# Recognition of GcvH by a nanobody

The target was the glycine cleavage system protein GcvH from a Planctomycetota bacterium.

Target sequence: MAETRYTEKHEWARLEDDGLVTCGITQHAVDELNDLTFLDYRVAAGDTVEQGQVFGEIDSVKATSELFAPVSGTVEEINERFTSEDELPAINASPQGEGWMIKIKPSDASQHGALLDEAAYEAHCG

Starting nanobody, numbered sequentially rather than by an antibody scheme: QVQLVESGGGLVQVGGSLRLSCVVSGSISRRYVLGWYRQAPGKRREMVADITYRGRAYYAGSVKGRFTISRDNAKKTSYLQMNNVKPEDTGVYYCRLLQRSAYWGQGTQVTVSS

This is the structural model for those sequences.
Amino acid sequence: MAETRYTEKHEWARLEDDGLVTCGITQHAVDELNDLTFLDYRVAAGDTVEQGQVFGEIDSVKATSELFAPVSGTVEEINERFTSEDELPAINASPQGEGWMIKIKPSDASQHGALLDEAAYEAHCG
Amino acid sequence: QVQLVESGGGLVQVGGSLRLSCVVSGSISRRYVLGWYRQAPGKRREMVADITYRGRAYYAGSVKGRFTISRDNAKKTSYLQMNNVKPEDTGVYYCRLLQRSAYWGQGTQVTVSS
């Protein structure tokens, strides 16, 4: 079964059955940001990332926020849908479904399990 | 079609400074991230620095505090100011433009000599 864990910066990270980690922002982050207007990726497929590295920036009507890589590894895929501004509402509508942002092939298997589980993340959000 | 032209590479003494430039030309319809990567002999191409369209800069740990990336959106140009250079900074420096896909320049050689 896929397991979802969370960062303190409001990213979710789902460890898939094939070993990839799918990442995006949580419903909490979407609620705080409101209507999304632009997403700048700093990474492409084939790039390496370190845990906590900023992989992109997201703009909303309220603010600009950095997007942090939940785990270290190689970027397997970015969601190219969101290089089009017209597609960003899908993130608002389904942040953990169609709103996924990157997939990472992890280089350190221990990192995902050290992230916040759902209970710890809910406690972090208050 | 997007083209990237690097300039400013060359020989520099250890502890010295060098400034690289990358001029973007062609049709660009969307915002883009500009970056600098480098490749030393026998090593992978690695990120050195990049800068988002809004001007936020990011650095590899090995160059943080010594290099500064900047951009001029009106001139479609990015700059990499390399200060206090070290022998390990030797390599071919590539400009990258990232939008939907990555575009690369031809590279410019930087050689740090003692």

All structures and outcomes described here were computed with a structural model and are plausible predictions that no measurement has verified.

## CDR2 and the target's E57 and E66

The first design combined the binder swaps R30Q/Y58F/R100T, and predicted affinity fell sharply. In the starting nanobody, R30 and R100 had rested against target T83, with R30 hydrogen-bonded to its backbone. Binder Y58 had lain against target R42, V54 and E66 and hydrogen-bonded to E57 and E66. The variant could not be placed reliably on the target, and the loss could not be assigned to one swap.

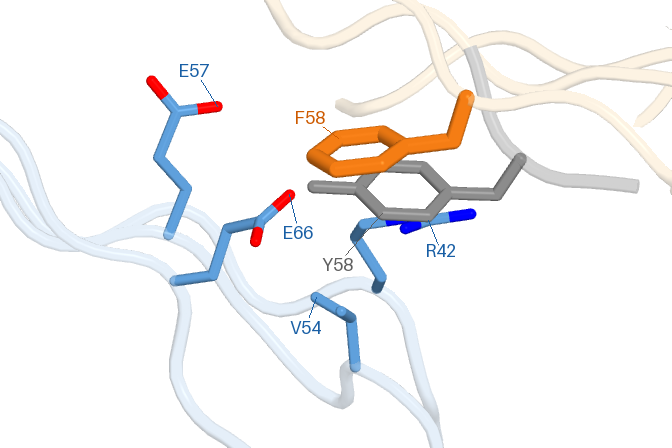
Binder swap Y58F beside target R42, V54, E57 and E66, with the old side chain gray, the new one orange and target residues blue. Throughout, dashed lines are the polar contacts of just the one model drawn; the description keeps to bonds found in a majority of the models.

Y58N alone scored below the starting design, which remained the running best. No dependable binding geometry emerged. Asparagine can form hydrogen bonds, but it was probably too short to reach the target's glutamates and cover R42 and V54 as tyrosine had.

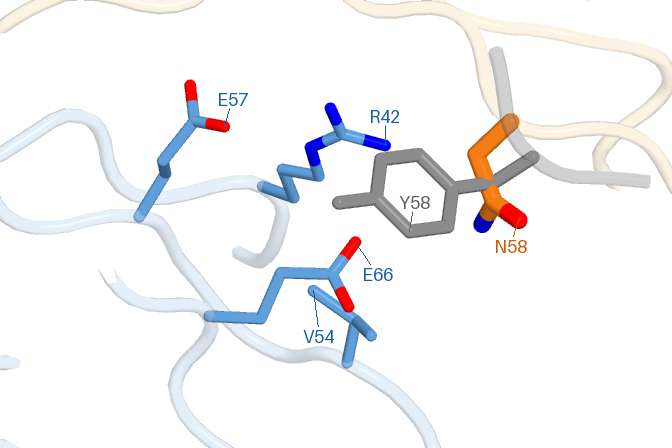
Binder swap Y58N with target R42, V54, E57 and E66.

With R56Y, predicted binding was much weaker. The binder's arginine had lain along target E57 and E66 and formed salt bridges with them. The new complex was uncertain, but a neutral ring would not be expected to replace a positive charge beside these carboxylates.

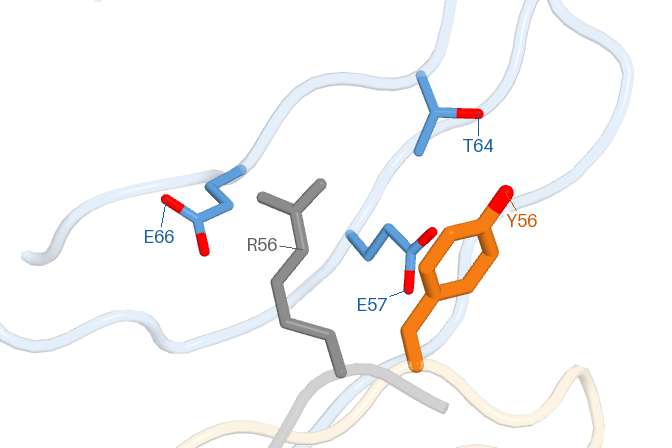
Binder swap R56Y with target E57, T64 and E66.

R56P was computed to be strongly unfavorable and gave no trustworthy pose. Proline cannot form the salt bridges to target E57 and E66, and it may also have distorted CDR2. Since tyrosine had fared badly too, loss of the long, charged side chain was the simplest shared explanation.

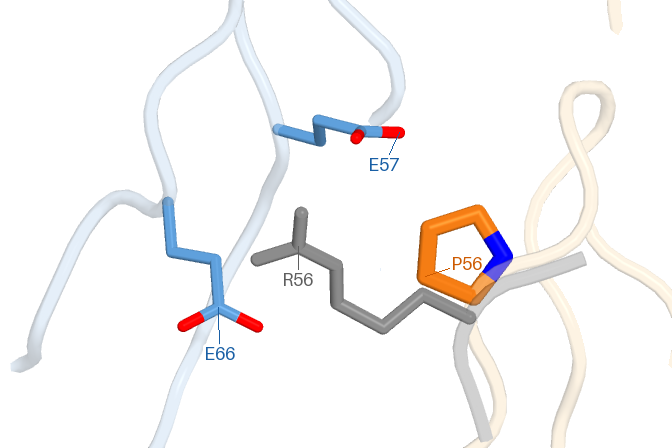
Binder swap R56P with target E57 and E66.

The design R30L/Y58S/L98M scored far below the running best. It replaced the binder arginine that bonded to target T83, removed the ring at position 58, and altered the leucine lying against target R42 and V43. With no reliable placement, these effects could not be separated.

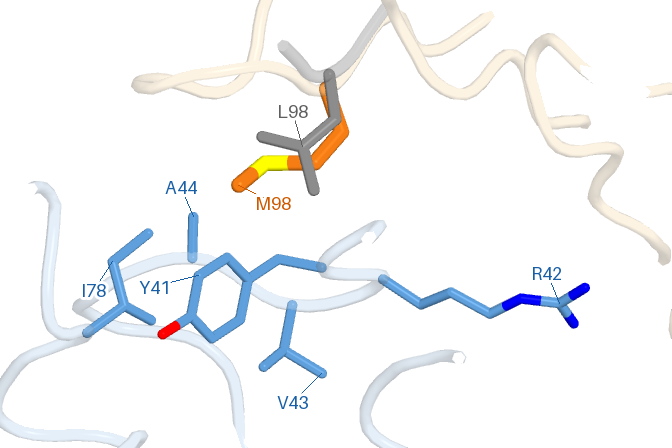
Binder swap L98M with target Y41, R42, V43, A44 and I78.

When Y58F was tried alone, predicted affinity fell steeply and the pose became uncertain. Phenylalanine keeps the ring and lacks only the hydroxyl, which suggested that the hydrogen bonds to target E57 and E66 were central to the tyrosine's role. This swap could by itself have accounted for the first design's decline.

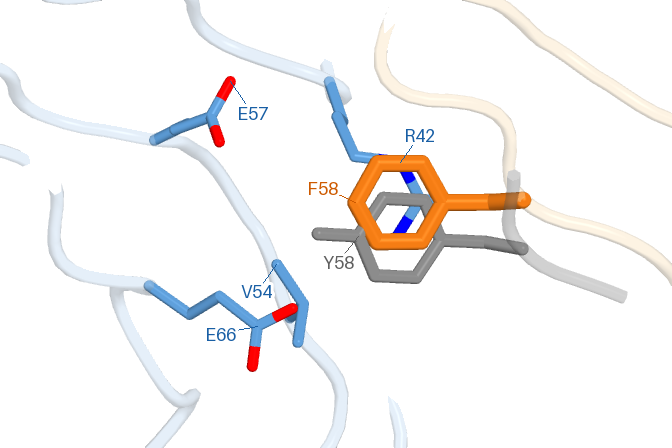
Binder swap Y58F with target R42, V54, E57 and E66.

Under R30Y/Y58Q/R100Y, the modelled interaction got weaker. Binder Y30 found no lasting partner, while Y100 lay against target E80 and T83. Binder Q58 still met target R42 but lacked the tyrosine's hydrogen bonds. Elsewhere, binder R31 traded its salt bridge with target D59 for one with E85, and binder R56 left target E66 for D59 and the backbone of R42. The new contacts apparently did not repay those lost, and the starting nanobody stayed the running best.

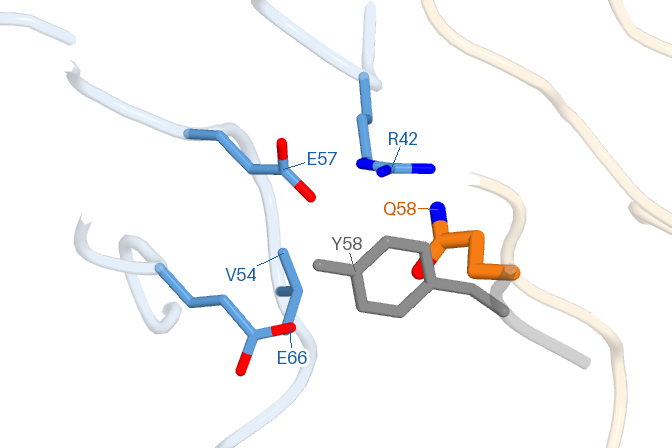
Binder swap Y58Q with target R42, V54, E57 and E66.

## The surface around target R42 and V43

S29L/Y53L/L98T raised predicted affinity and became the running best. Binder L29 now grazed target T83, and position 53 gave up a faint contact with target D40. Where binder L98 had pressed against target R42 and V43, the smaller threonine only skimmed the stretch from Y41 to A44.

Binder R30 also left target T83 for a salt bridge with E85, binder R31 gained one with target D40, and binder R96 lost its hydrogen bond to the backbone of target R42. Less bulk at position 98 may have let the loops settle into better charge pairing, though this design did not isolate that swap.

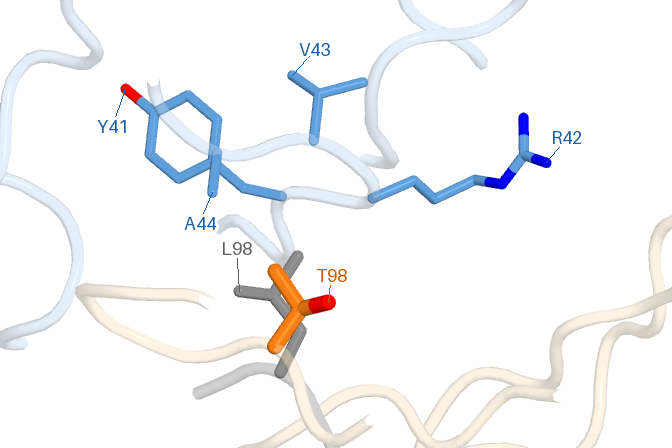
Binder swap L98T with target Y41, R42, V43 and A44.

On this new background, T98Y made predicted binding far weaker. No reliable complex was obtained. A large aromatic ring plausibly did not fit where threonine had sat lightly against target Y41 to A44.

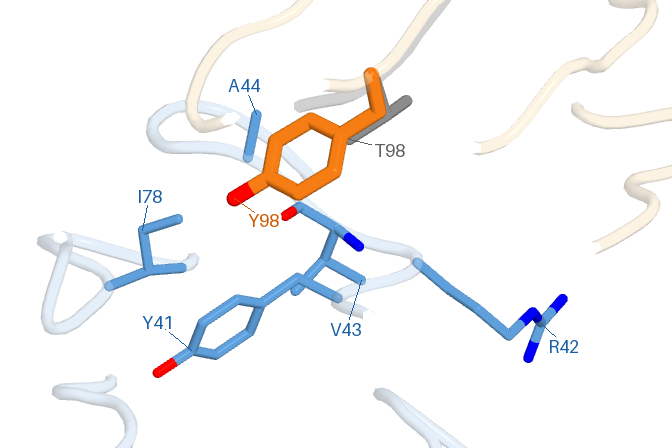
Binder swap T98Y, laid onto the earlier design's pose, with target Y41, R42, V43, A44 and I78.

R96E scored far below the running best. The binder's arginine had formed a salt bridge with target D47, and the swap reversed its charge. Repulsion from this acidic surface was a likely cause, although the variant's position remained unresolved.

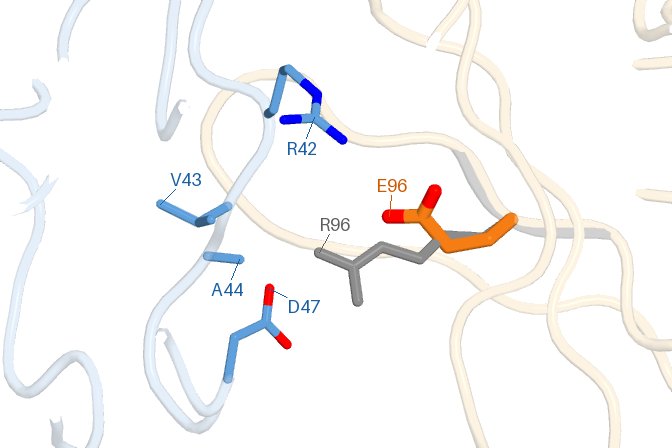
Binder swap R96E, laid onto the earlier design's pose, with target R42, V43, A44 and D47.

Y58H was computed to be unfavorable. Histidine retained the contact with target R42 and the hydrogen bond to E57, but lost the contact with V54 and the bond to E66. Binder R56 also moved from target E66 to D59 and T64, while binder T52 gained contact with target D40. The smaller polar ring seemed to do only part of the tyrosine's work.

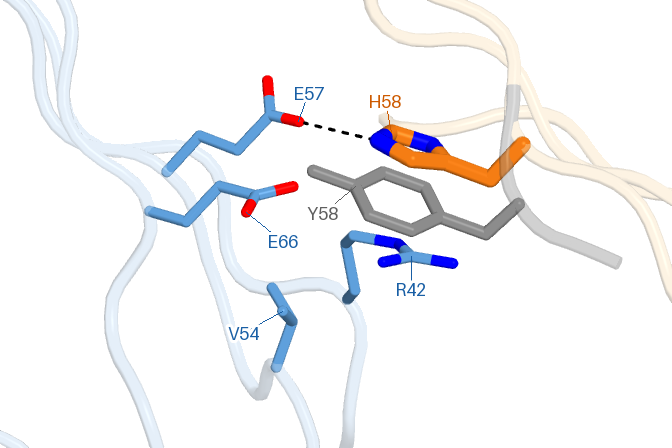
Binder swap Y58H with target R42, V54, E57 and E66.

T98L restored the starting residue, and predicted affinity fell markedly. The threonine's light contacts with target Y41 to A44 gave way to an uncertain pose. This single swap showed that threonine was preferred to leucine, at least alongside binder L29 and L53. Together with T98Y, it pointed to limited room at this position.

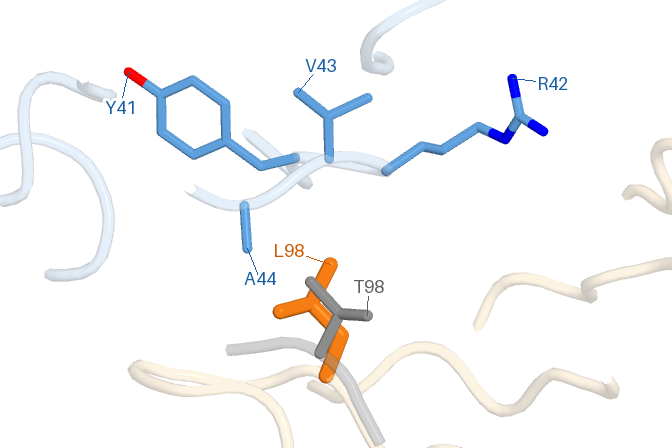
Binder swap T98L with target Y41, R42, V43 and A44.

## CDR3 and the target's E80 and T83

With Q99H the modelled interaction got stronger, and the swap was carried forward. Glutamine had brushed target I78 and T83; histidine did the same and also reached lightly to Y41. Binder V33 gained packing against target R42. A subtle improvement in fit was possible, but such small contact changes did not clearly explain the gain.

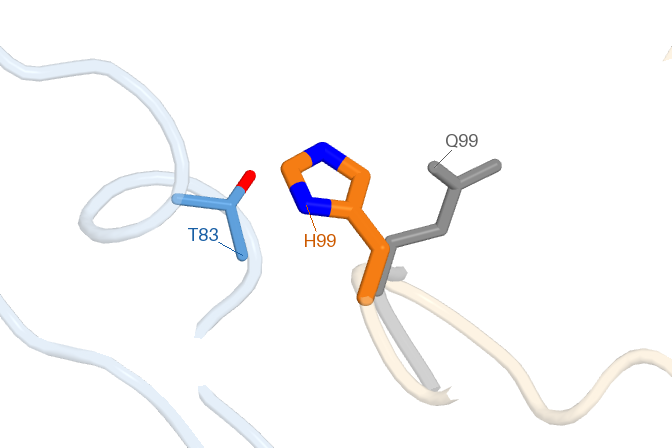
Binder swap Q99H with target T83.

R100S scored above the running best and replaced it. Arginine had lain against target E80 and T83 and hydrogen-bonded to T83, whereas serine kept only the contact with E80. The contacts alone did not account for the improvement. One possibility was that a short side chain cost less to hold in place than a long, flexible one.

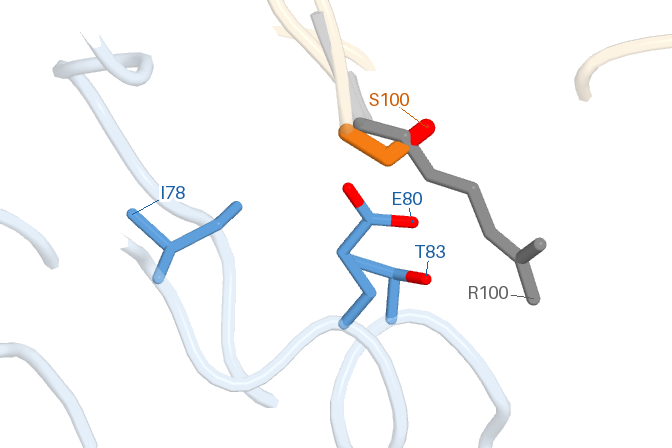
Binder swap R100S with target I78, E80 and T83.

## The polar network from target R42 to D59

D50K/R56F/T98Y was computed to be highly unfavorable. Binder D50 had formed a salt bridge with target R42, binder R56 had formed one with target E57, and binder T98 had by now settled against target V43. The variant had no well-defined pose. Lysine facing the target's arginine was probably repulsive, but T98Y and other swaps of R56 had already been costly alone, so the share due to D50K was unknown.

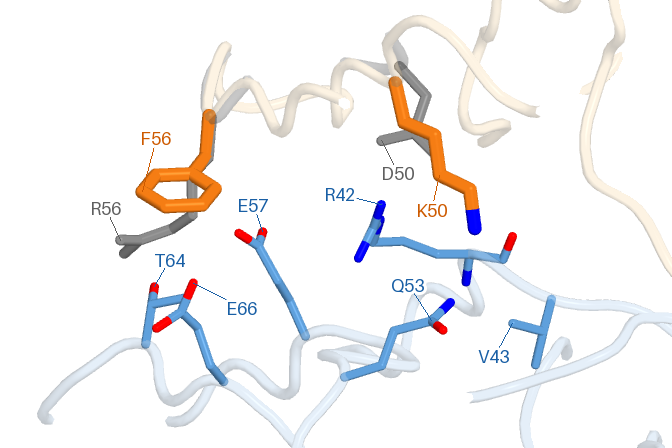
Binder swaps R56F and D50K, laid onto the earlier design's pose, with target R42, V43, Q53, E57, T64 and E66.

After T52K, predicted binding was much weaker. The threonine had nestled against target E57 and hydrogen-bonded to it, and the lysine variant could not be positioned with confidence. Although a positive charge might seem suited to a glutamate, the long side chain probably crowded a site that fitted a compact hydrogen-bond donor.

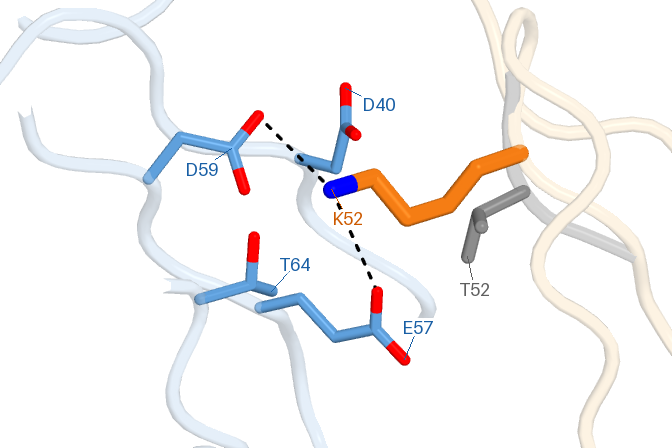
Binder swap T52K with target D40, E57, D59 and T64.

R54N/R56N/T98N brought a large fall in predicted affinity. Binder R54 had formed a salt bridge with target D59 and a hydrogen bond with T64, while binder R56 had paired with target E57. The nanobody now adopted a different pose. Its N54 bonded to target E85, its N56 had no stable partner, and its N98 lay against target A63 and bonded to the backbones of K62 and T64. The arginines may have anchored the earlier orientation, though the swaps were not tested separately.

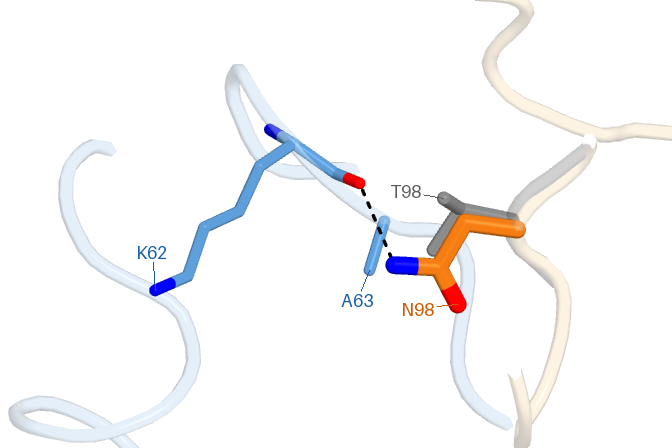
Binder swap T98N, with the old binder laid onto the new pose, beside target K62 and A63.

## Binder position 100 and target E80

S100N scored far below the running best. The serine's packing against target E80 gave way to glancing contacts with A44, I78, E80 and T83. The amide may have had an unsuitable shape, but size alone was an unlikely cause, since the larger arginine had been accommodated. The contacts left the scale of the loss unexplained.

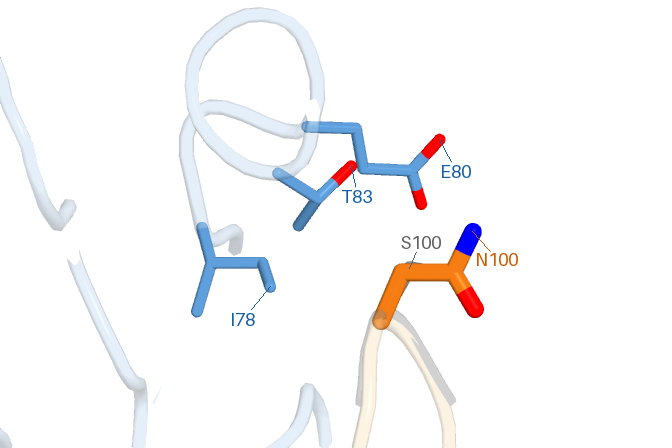
Binder swap S100N with target I78, E80 and T83.

With S100G, the modelled interaction got weaker. Glycine made only marginal contact with target V43, A44, I78, E80 and T83. Binder R96 regained its bond to the backbone of target R42, but binder R31 lost its salt bridge to target D59, and binder T98 its packing against target V43. Removing the side chain may have loosened CDR3 and shifted the wider interface.

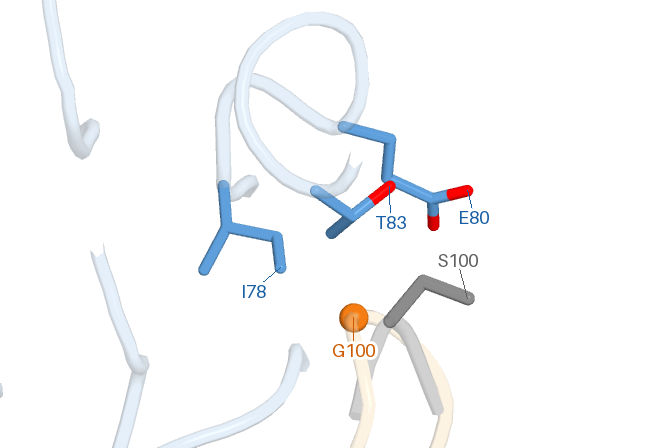
Binder swap S100G with target I78, E80 and T83.

## The interface as a whole

The best design overall carried S29L/Y53L/L98T/Q99H/R100S. It scored far above the starting nanobody, and its interface was predicted with confidence.

Final sequence: QVQLVESGGGLVQVGGSLRLSCVVSGSILRRYVLGWYRQAPGKRREMVADITLRGRAYYAGSVKGRFTISRDNAKKTSYLQMNNVKPEDTGVYYCRLTHSSAYWGQGTQVTVSS

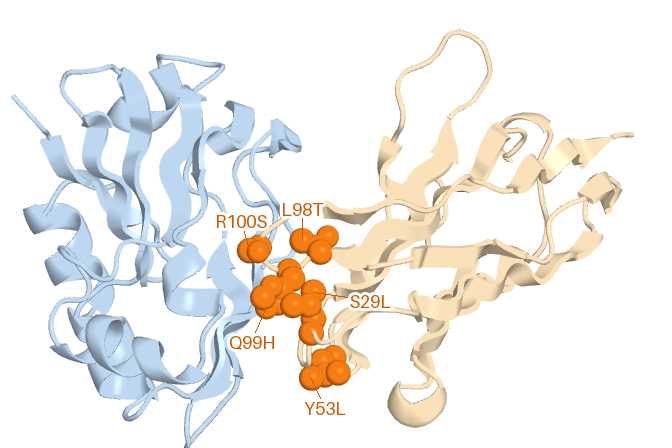
The whole final complex, with the target pale blue, the binder pale orange and side chains that differ from the start shown as orange spheres.

The predictions favored a binder that met this acidic surface with well-placed arginines and hydroxyl groups. Single swaps gave the clearest support to binder R56 beside target E57 and E66, binder R96 opposite target D47, and the compact binder T52 bonded to target E57. At binder position 58, tyrosine was preferred to every alternative tried, probably because it offered both a ring for target R42 and V54 and a hydroxyl for E57 and E66. Other modelled salt bridges were never tested in isolation: binder R31 with target D40 and D59, binder R54 with target D59, and binder D50 with target R42.

In CDR3, the predictions favored a small threonine at 98 against target V43, histidine at 99, and serine at 100 against target E80. They disfavored bulky residues at 98, asparagine or glycine at 100, lysine at 52, loss of the positive charge at 56 or its reversal at 96, and removal of the hydroxyl at 58. Predicted binding was strongest when the polar network of CDR2 was preserved and CDR3 carried short hydroxyl-bearing side chains at 98 and 100.